Recognition of an Hpt domain by a nanobody

The target is an Hpt domain-containing protein from Flavobacteriaceae, and the chain used here may be just one domain of it. The site is a largely helical surface that mixes charged and nonpolar side chains.

Target sequence: MDEVPNLDYICKLSAGNVTIKNKLINILKEEFPQDVINYHRKINNNELIEASQNVHKIKHKIMILGLVEDYNLSIKHELSLKENNIFFKEDFEIILKKISDYIIKIQE

The binder is a nanobody of 120 residues, with this starting sequence: EVQLVESGGGLVQPGGSLRLSCTTSTSLSSINIMGWYRQAPGKQRELVASITKSGRRMYADSMKGRFTISRDNARNTVFLEMNNLTTEDTAVYYCNAFKQLRPFDSREYWGQGTQVTVSS

Predicted starting complex, target first:
Amino acid sequence: MDEVPNLDYICKLSAGNVTIKNKLINILKEEFPQDVINYHRKINNNELIEASQNVHKIKHKIMILGLVEDYNLSIKHELSLKENNIFFKEDFEIILKKISDYIIKIQE
Amino acid sequence: EVQLVESGGGLVQPGGSLRLSCTTSTSLSSINIMGWYRQAPGKQRELVASITKSGRRMYADSMKGRFTISRDNARNTVFLEMNNLTTEDTAVYYCNAFKQLRPFDSREYWGQGTQVTVSS
Repeated sequence: MDEVPNLDYICKLSAGNVTIKNKLINILKEEFPQDVINYHRKINNNELIEASQNVHKIKHKIMILGLVEDYNLSIKHELSLKENNIFFKEDFEIILKKISDYIIKIQE
Repeated sequence: EVQLVESGGGLVQPGGSLRLSCTTSTSLSSINIMGWYRQAPGKQRELVASITKSGRRMYADSMKGRFTISRDNARNTVFLEMNNLTTEDTAVYYCNAFKQLRPFDSREYWGQGTQVTVSS
């Protein structure tokens, strides 16, 4: 029922080149934790419009990891934040944790 | 291009129940997120409940335990079951659809609304 993160799209982008694939994975592992920190800082400071900009950035990583439903939920969260509404906040935290847990486990 | 038709609104006494329906013009299985919003006179429209294509249900905190969203793909219909209604629930209720047309291209559609009035 729940989508699982996967590297199929990254493998497609790397066109079978293992060195390129690993570089893309490393960029993801380095950037995503900082993206989450930045998002949480804005949410915690009640800067919801700026938090929507963080969600905008994060949603691309969600799609690249093959999480189509979560991507569409993140768009709804982004739009809601622009209206100063946190309806999807808890669902978005679940998405962030799923990705955070996944990127820790990625081997090579 | 997605048309949404709400029904099931009306007058109900406090403590009562209603079931709203929203029928879609396209296959419900092609719509990524369905939702119910409401707007009381003089207030901003607020999201009440949402349901994803996979069946994940989401509710505003104030509606938890009283409202249930569900979907019937065979009838292209999404429902909102509302229980233990109070006068604070009086509003026009709107159906909303969020459909992904292409990667990175999603569109939002709205129904015309159905009136719910909770009055003794």

Both chains are numbered sequentially, so nanobody positions do not follow an antibody numbering scheme. All structures and all changes in binding described here come from computation, and none has been checked by experiment.

In the starting model, the binder's CDR2 meets the target's acidic E69 and D70 and reaches across L73 to the loop residues F87 and F88. CDR3 lies against target H60, M63, Y71, N72 and I75, while binder Y37, N96 and E108 converge on target K76. Each variant carries one or two swaps in the nanobody and is compared with the reference, the best design up to that point.

The variant I33L/R56G is predicted to destabilize the complex severely, and the model cannot place it reliably. In the reference, I33 of CDR1 rests against target N72 and L73, and R56 of CDR2 forms salt bridges with target E69 and D70. Leucine shifts the branch point of one side chain, while glycine removes the other along with its charge. Either could be responsible.

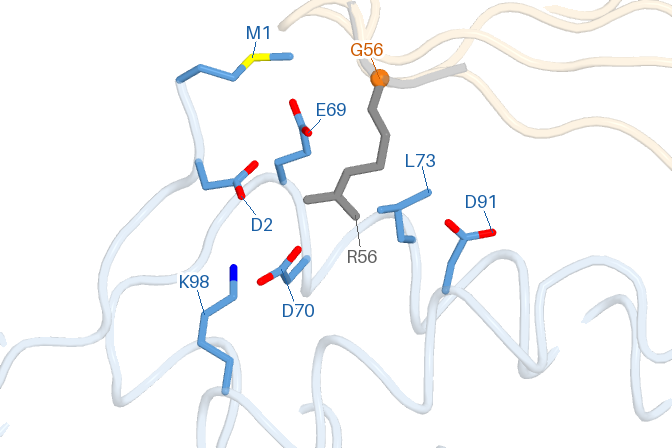
R56G laid onto the reference pose near target E69 and D70, with the old side chain in gray, the new one in orange and target residues in blue. Each close-up shows one of several predicted models, with close polar atoms joined by dashes; the text counts only contacts that most of the models share.

S50Q/F104W also ranks far worse and has no dependable pose. S50 in CDR2 only grazes target F87 and F88, whereas F104 in CDR3 sits against target H60, M63 and Y71. Both swaps add bulk, so crowding is plausible, but it cannot be assigned to either position.

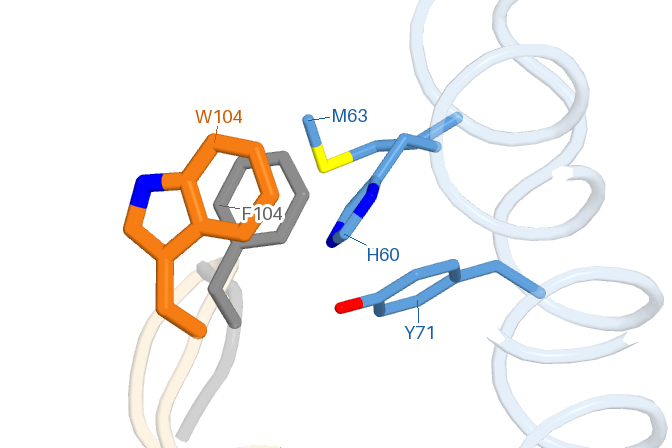
F104W with target H60, M63 and Y71.

R56Q is a much poorer predicted binder, again without a settled position on the target. Glutamine is polar and fairly long, but it is neutral and cannot replace the salt bridges to target E69 and D70. This single swap suggests that the acidic patch needs a positive partner nearby.

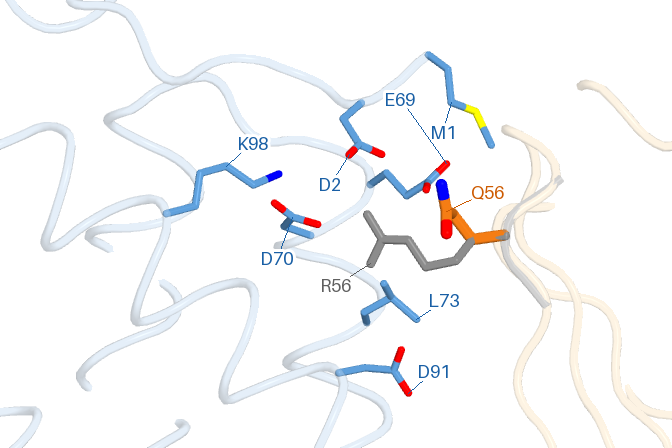
R56Q laid onto the reference pose near target E69, D70 and L73.

With R56K, predicted binding is essentially unchanged, and the reference stays. The lysine does not reproduce the salt bridges to target E69 and D70, and merely brushes target D91. Set beside the glutamine result, this implies that a positive charge in the area matters more than a particular pairing.

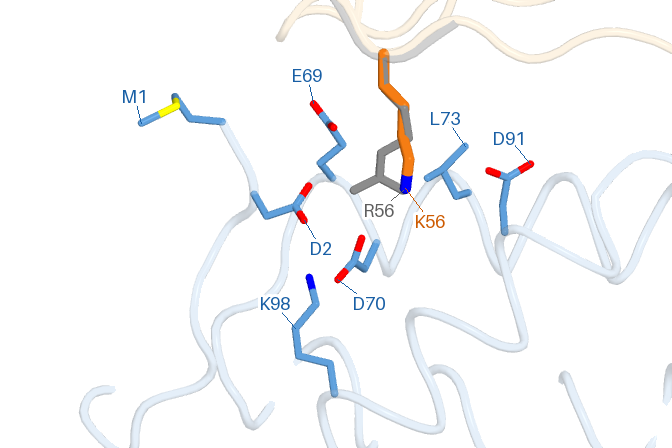
R56K with target E69, D70 and D91.

E108W is computed to be highly unfavorable, and its placement is uncertain. E108 in CDR3 forms a salt bridge with target K76. Tryptophan removes that counter-charge and brings a large ring system into a polar cluster, either of which could account for the loss.

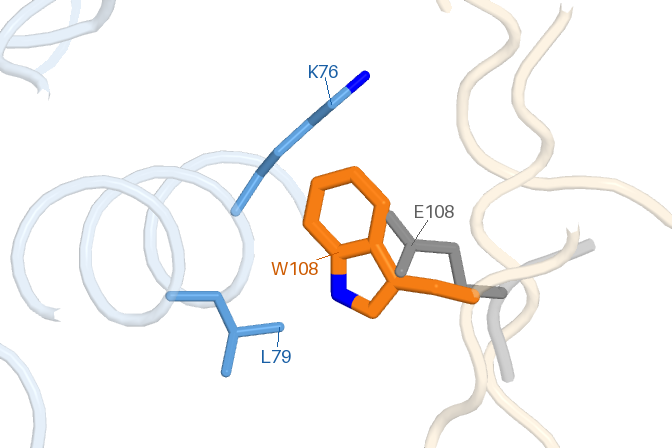
E108W with target K76 and L79.

T52R ranks about level with the reference and is not kept. T52 in CDR2 hydrogen-bonds to target E69 and leans on E69 and L73. Arginine keeps the L73 contact, bonds to the E69 backbone and forms a salt bridge with D70. Binder N32 and K53 gain contacts with E69, and binder S50 with F87, but binder S54 loses its hydrogen bonds to E69. The gains and losses appear to cancel.

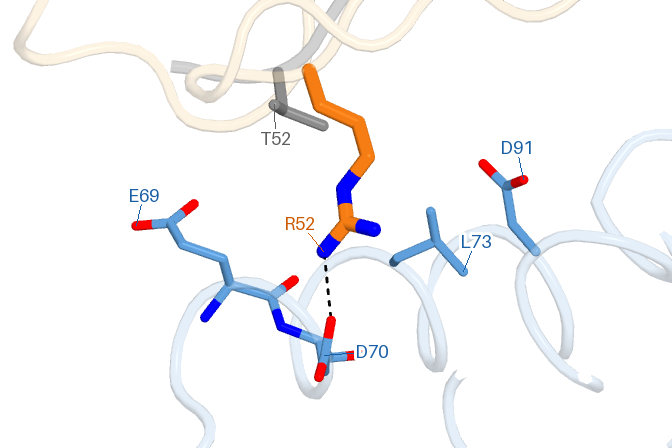
T52R with target E69, D70 and L73.

P103R is predicted to stabilize the complex and becomes the reference. The CDR3 proline has no lasting contact with the target, whereas arginine lies along target Y9 and M63 and hydrogen-bonds to the M63 backbone. Its neighbors adjust too: binder Q100 now meets target Y71 and N72, and binder F104 trades side-chain packing with Y71 for I64. The gain probably reflects the arginine's reach, perhaps helped by a loop freed from proline's constraint.

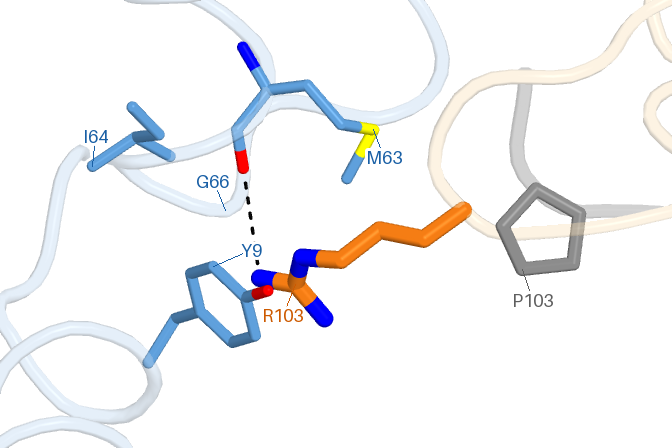
P103R with target Y9, M63 and I64.

T52D is expected to be a far weaker binder, and no reliable complex emerges. Threonine's hydrogen bond to target E69 and its contact with L73 give way to a carboxylate beside a glutamate. Since arginine is tolerated here, repulsion between like charges is the likely cause.

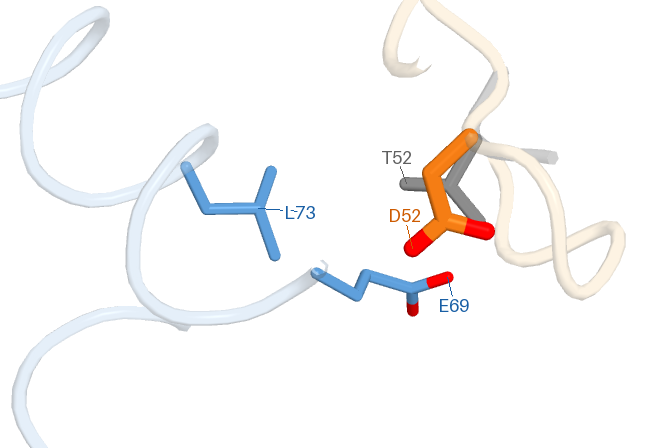
T52D laid onto the reference pose beside target E69 and L73.

Q100Y ranks far worse as well, with its pose left unresolved. Q100 in CDR3 lies against target Y71 and hydrogen-bonds to N72. A rigid tyrosine ring may be unable to fit this spot or to put a polar group where the flexible amide does.

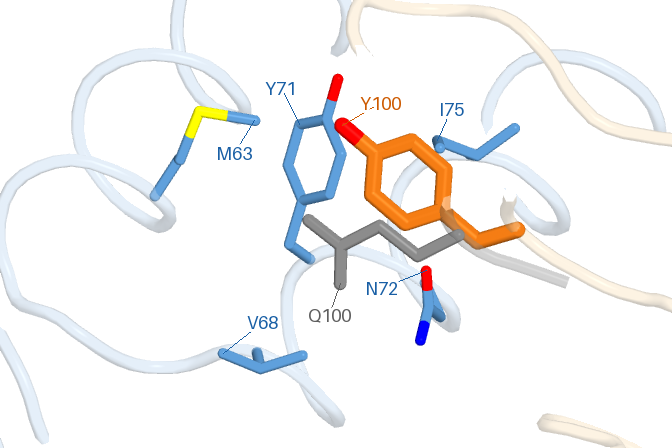
Q100Y with target Y71 and N72.

M58K/D105E is a better predicted binder, and both swaps are carried forward. M58 in CDR2 contacts target L73, F87, F88 and D91. Lysine gives up L73 but keeps the others, adding a salt bridge with D91 and a hydrogen bond to the F87 backbone. Binder R56 regains a salt bridge with target D70, while binder S50 loses contact with F88. In CDR3, residue 105 only skims target Y71 before and after. The contacts point toward the lysine, whose hydrocarbon stem and charged tip suit an aromatic patch edged with acid, but the two swaps are not tested separately.

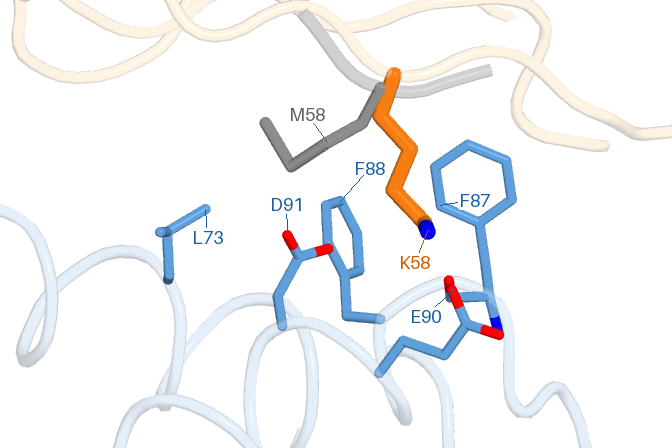
M58K with target F87, F88 and D91.

Y59F/F104I is predicted to destabilize the complex substantially. Residue 59 in CDR2 has only a glancing contact with target F87 in either form. F104 by now touches target Y9, H60, M63 and I64, and its backbone hydrogen-bonds to Y71. Isoleucine retains just the M63 contact, although binder S50 recovers F88. Loss of the broad aromatic face is the likelier explanation, but a contribution from Y59F cannot be excluded.

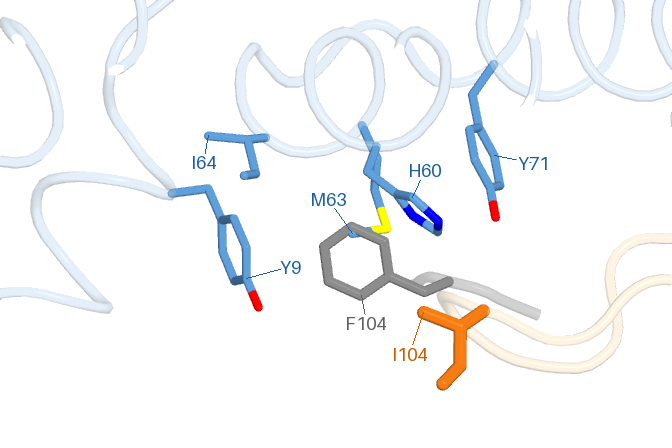
F104I with target Y9, H60, M63, I64 and Y71.

For S54G/N96H the computed effect is strongly unfavorable, and the nanobody finds no convincing position. S54 in CDR2 hydrogen-bonds to target E69 through both backbone and side chain, and N96 in CDR3 hydrogen-bonds to target K76. Glycine removes a hydroxyl and may loosen its loop, while histidine puts a larger group beside the lysine. Their shares in the loss are unknown.

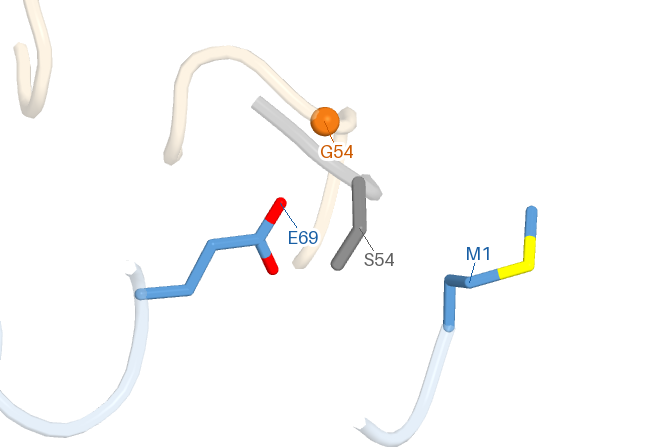
S54G with target M1 and E69.

F98Y ranks worse than the reference. F98 in CDR3 lies over target N72, I75 and K76. Tyrosine keeps I75 and K76 but exchanges N72 for L79, and binder E108 loses its salt bridge with K76. The added hydroxyl seems to shift the ring and disturb the neighboring charge pair.

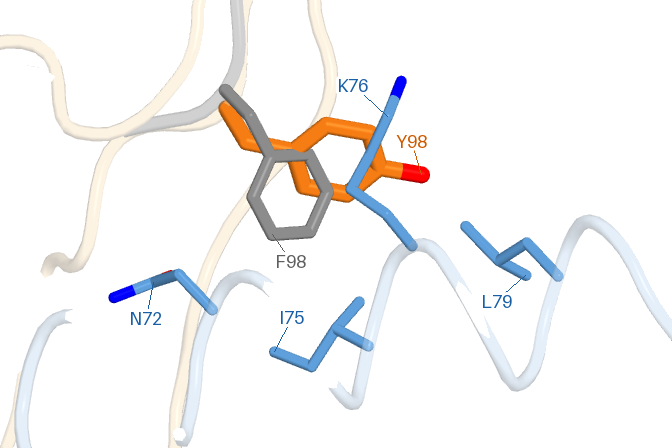
F98Y with target N72, I75, K76 and L79.

F98L is expected to be a stronger binder and becomes the reference. Leucine preserves the contacts with target N72, I75 and K76, so an aromatic ring appears unnecessary. The backbone of binder E105 gains a hydrogen bond to target Y71, while binder K58 loses some packing with F88 and D91. Taken with the tyrosine result, this suggests that a more compact nonpolar side chain lets CDR3 sit better against the helix.

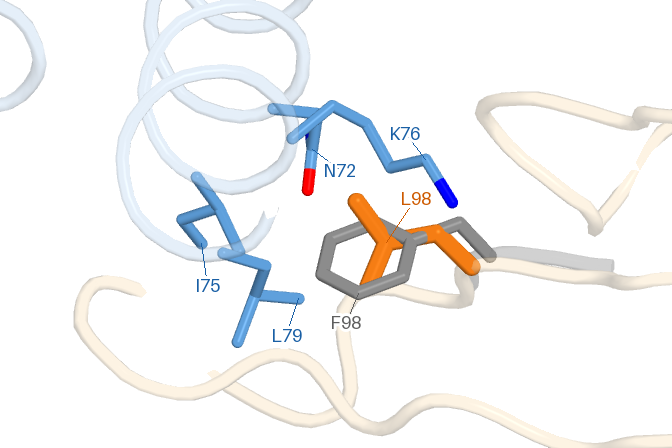
F98L with target N72, I75, K76 and L79.

K58R leaves the predicted stability about where it was and is not adopted. In the current reference, K58 touches target F87, bonds to its backbone and forms salt bridges with E90 and D91. Arginine keeps the salt bridges and the F87 contact, but trades the backbone bond for packing with D91, and binder I33 picks up target K76. Either long cation seems to serve.

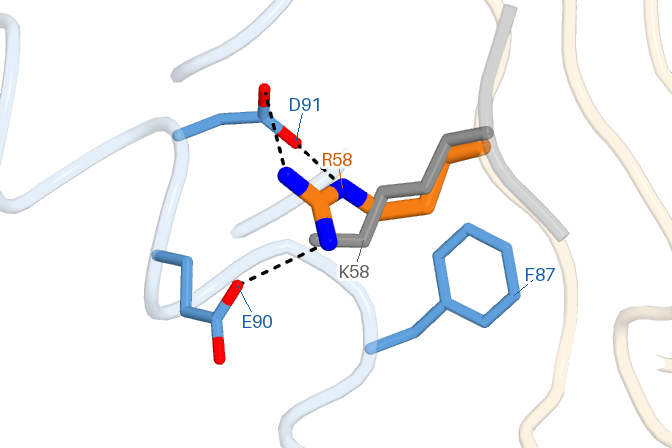
K58R with target F87, E90 and D91.

I33V ranks neither better nor worse, so isoleucine stays. The shorter valine still touches target N72 but contacts K76 in place of L73. This CDR1 position evidently tolerates a small loss of nonpolar bulk.

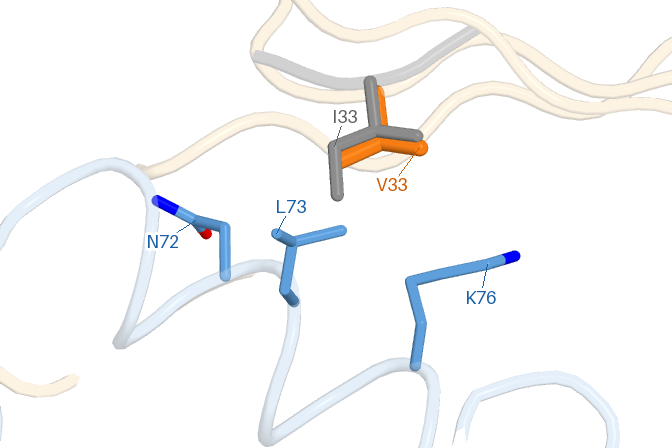
I33V with target N72, L73 and K76.

E105V is computed to be roughly neutral and is set aside. The backbone hydrogen bond to target Y71 fades to a slight touch, binder I33 gains target K76, and binder K58 loses its salt bridge with target E90. The acidic side chain at 105 therefore seems dispensable, which fits the idea that the earlier paired gain came mainly from position 58.

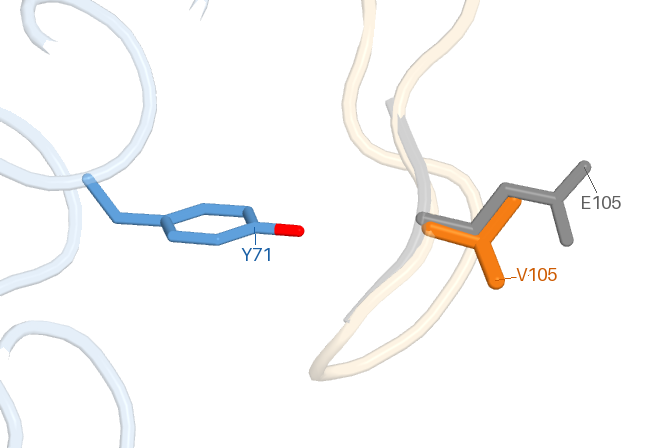
E105V with target Y71.

T52V/K53R is a comparable predicted binder and does not replace the reference. Valine keeps threonine's packing with target E69 and L73 but cannot make its hydrogen bond. Residue 53 stays peripheral, grazing target E69 as lysine and both V68 and E69 as arginine. Binder K58 again loses target E90. Unless the swaps offset each other, the hydroxyl at 52 contributes little.

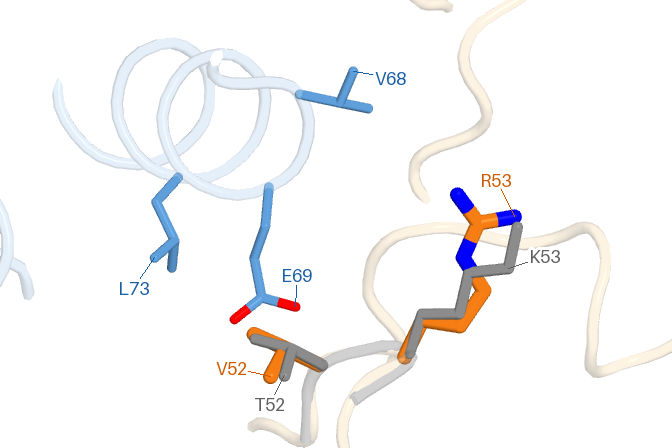
T52V/K53R with target V68, E69 and L73.

The best design overall is M58K/F98L/P103R/D105E. It ranks far better than the starting nanobody, and its interface is modelled with confidence.

Final sequence: EVQLVESGGGLVQPGGSLRLSCTTSTSLSSINIMGWYRQAPGKQRELVASITKSGRRKYADSMKGRFTISRDNARNTVFLEMNNLTTEDTAVYYCNALKQLRRFESREYWGQGTQVTVSS

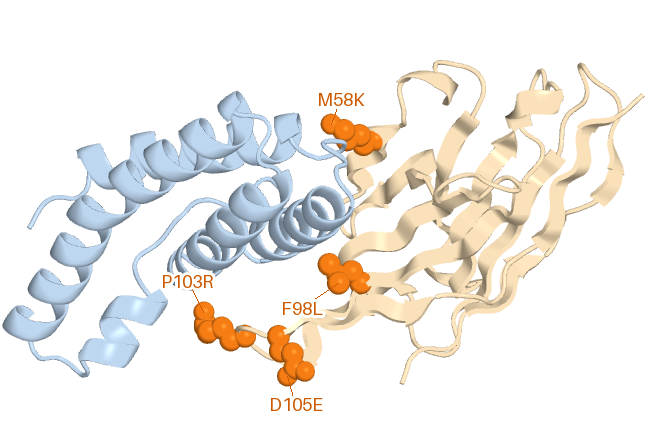
The final complex, with the target in pale blue, the binder in pale orange and the side chains that differ from the start as orange spheres.

The predictions favor a binder that brings positive charge to the target's acidic patches. Binder position 56 needs arginine or lysine near target E69 and D70, and position 58 suits either one beside target F87, E90 and D91. Position 52 accepts threonine, arginine and, in a paired swap, valine. Target K76 calls for the opposite treatment, with binder E108 supplying a counter-charge and Y37 and N96 supplying hydrogen bonds.

Along CDR3, the models favor compact, nonpolar leucine at 98 against target N72, I75 and K76, glutamine at 100 beside Y71 and N72, and arginine at 103 reaching Y9 and M63. Phenylalanine at 104 covers target Y9, H60, M63 and I64 and is best retained, as is serine at 54, although both were changed only in pairs. Positions 33 and 105 allow some latitude. The predictions argue against a neutral residue at 56, an acid at 52, tyrosine at 98 or 100, and a bulky aromatic in place of the charge at 108.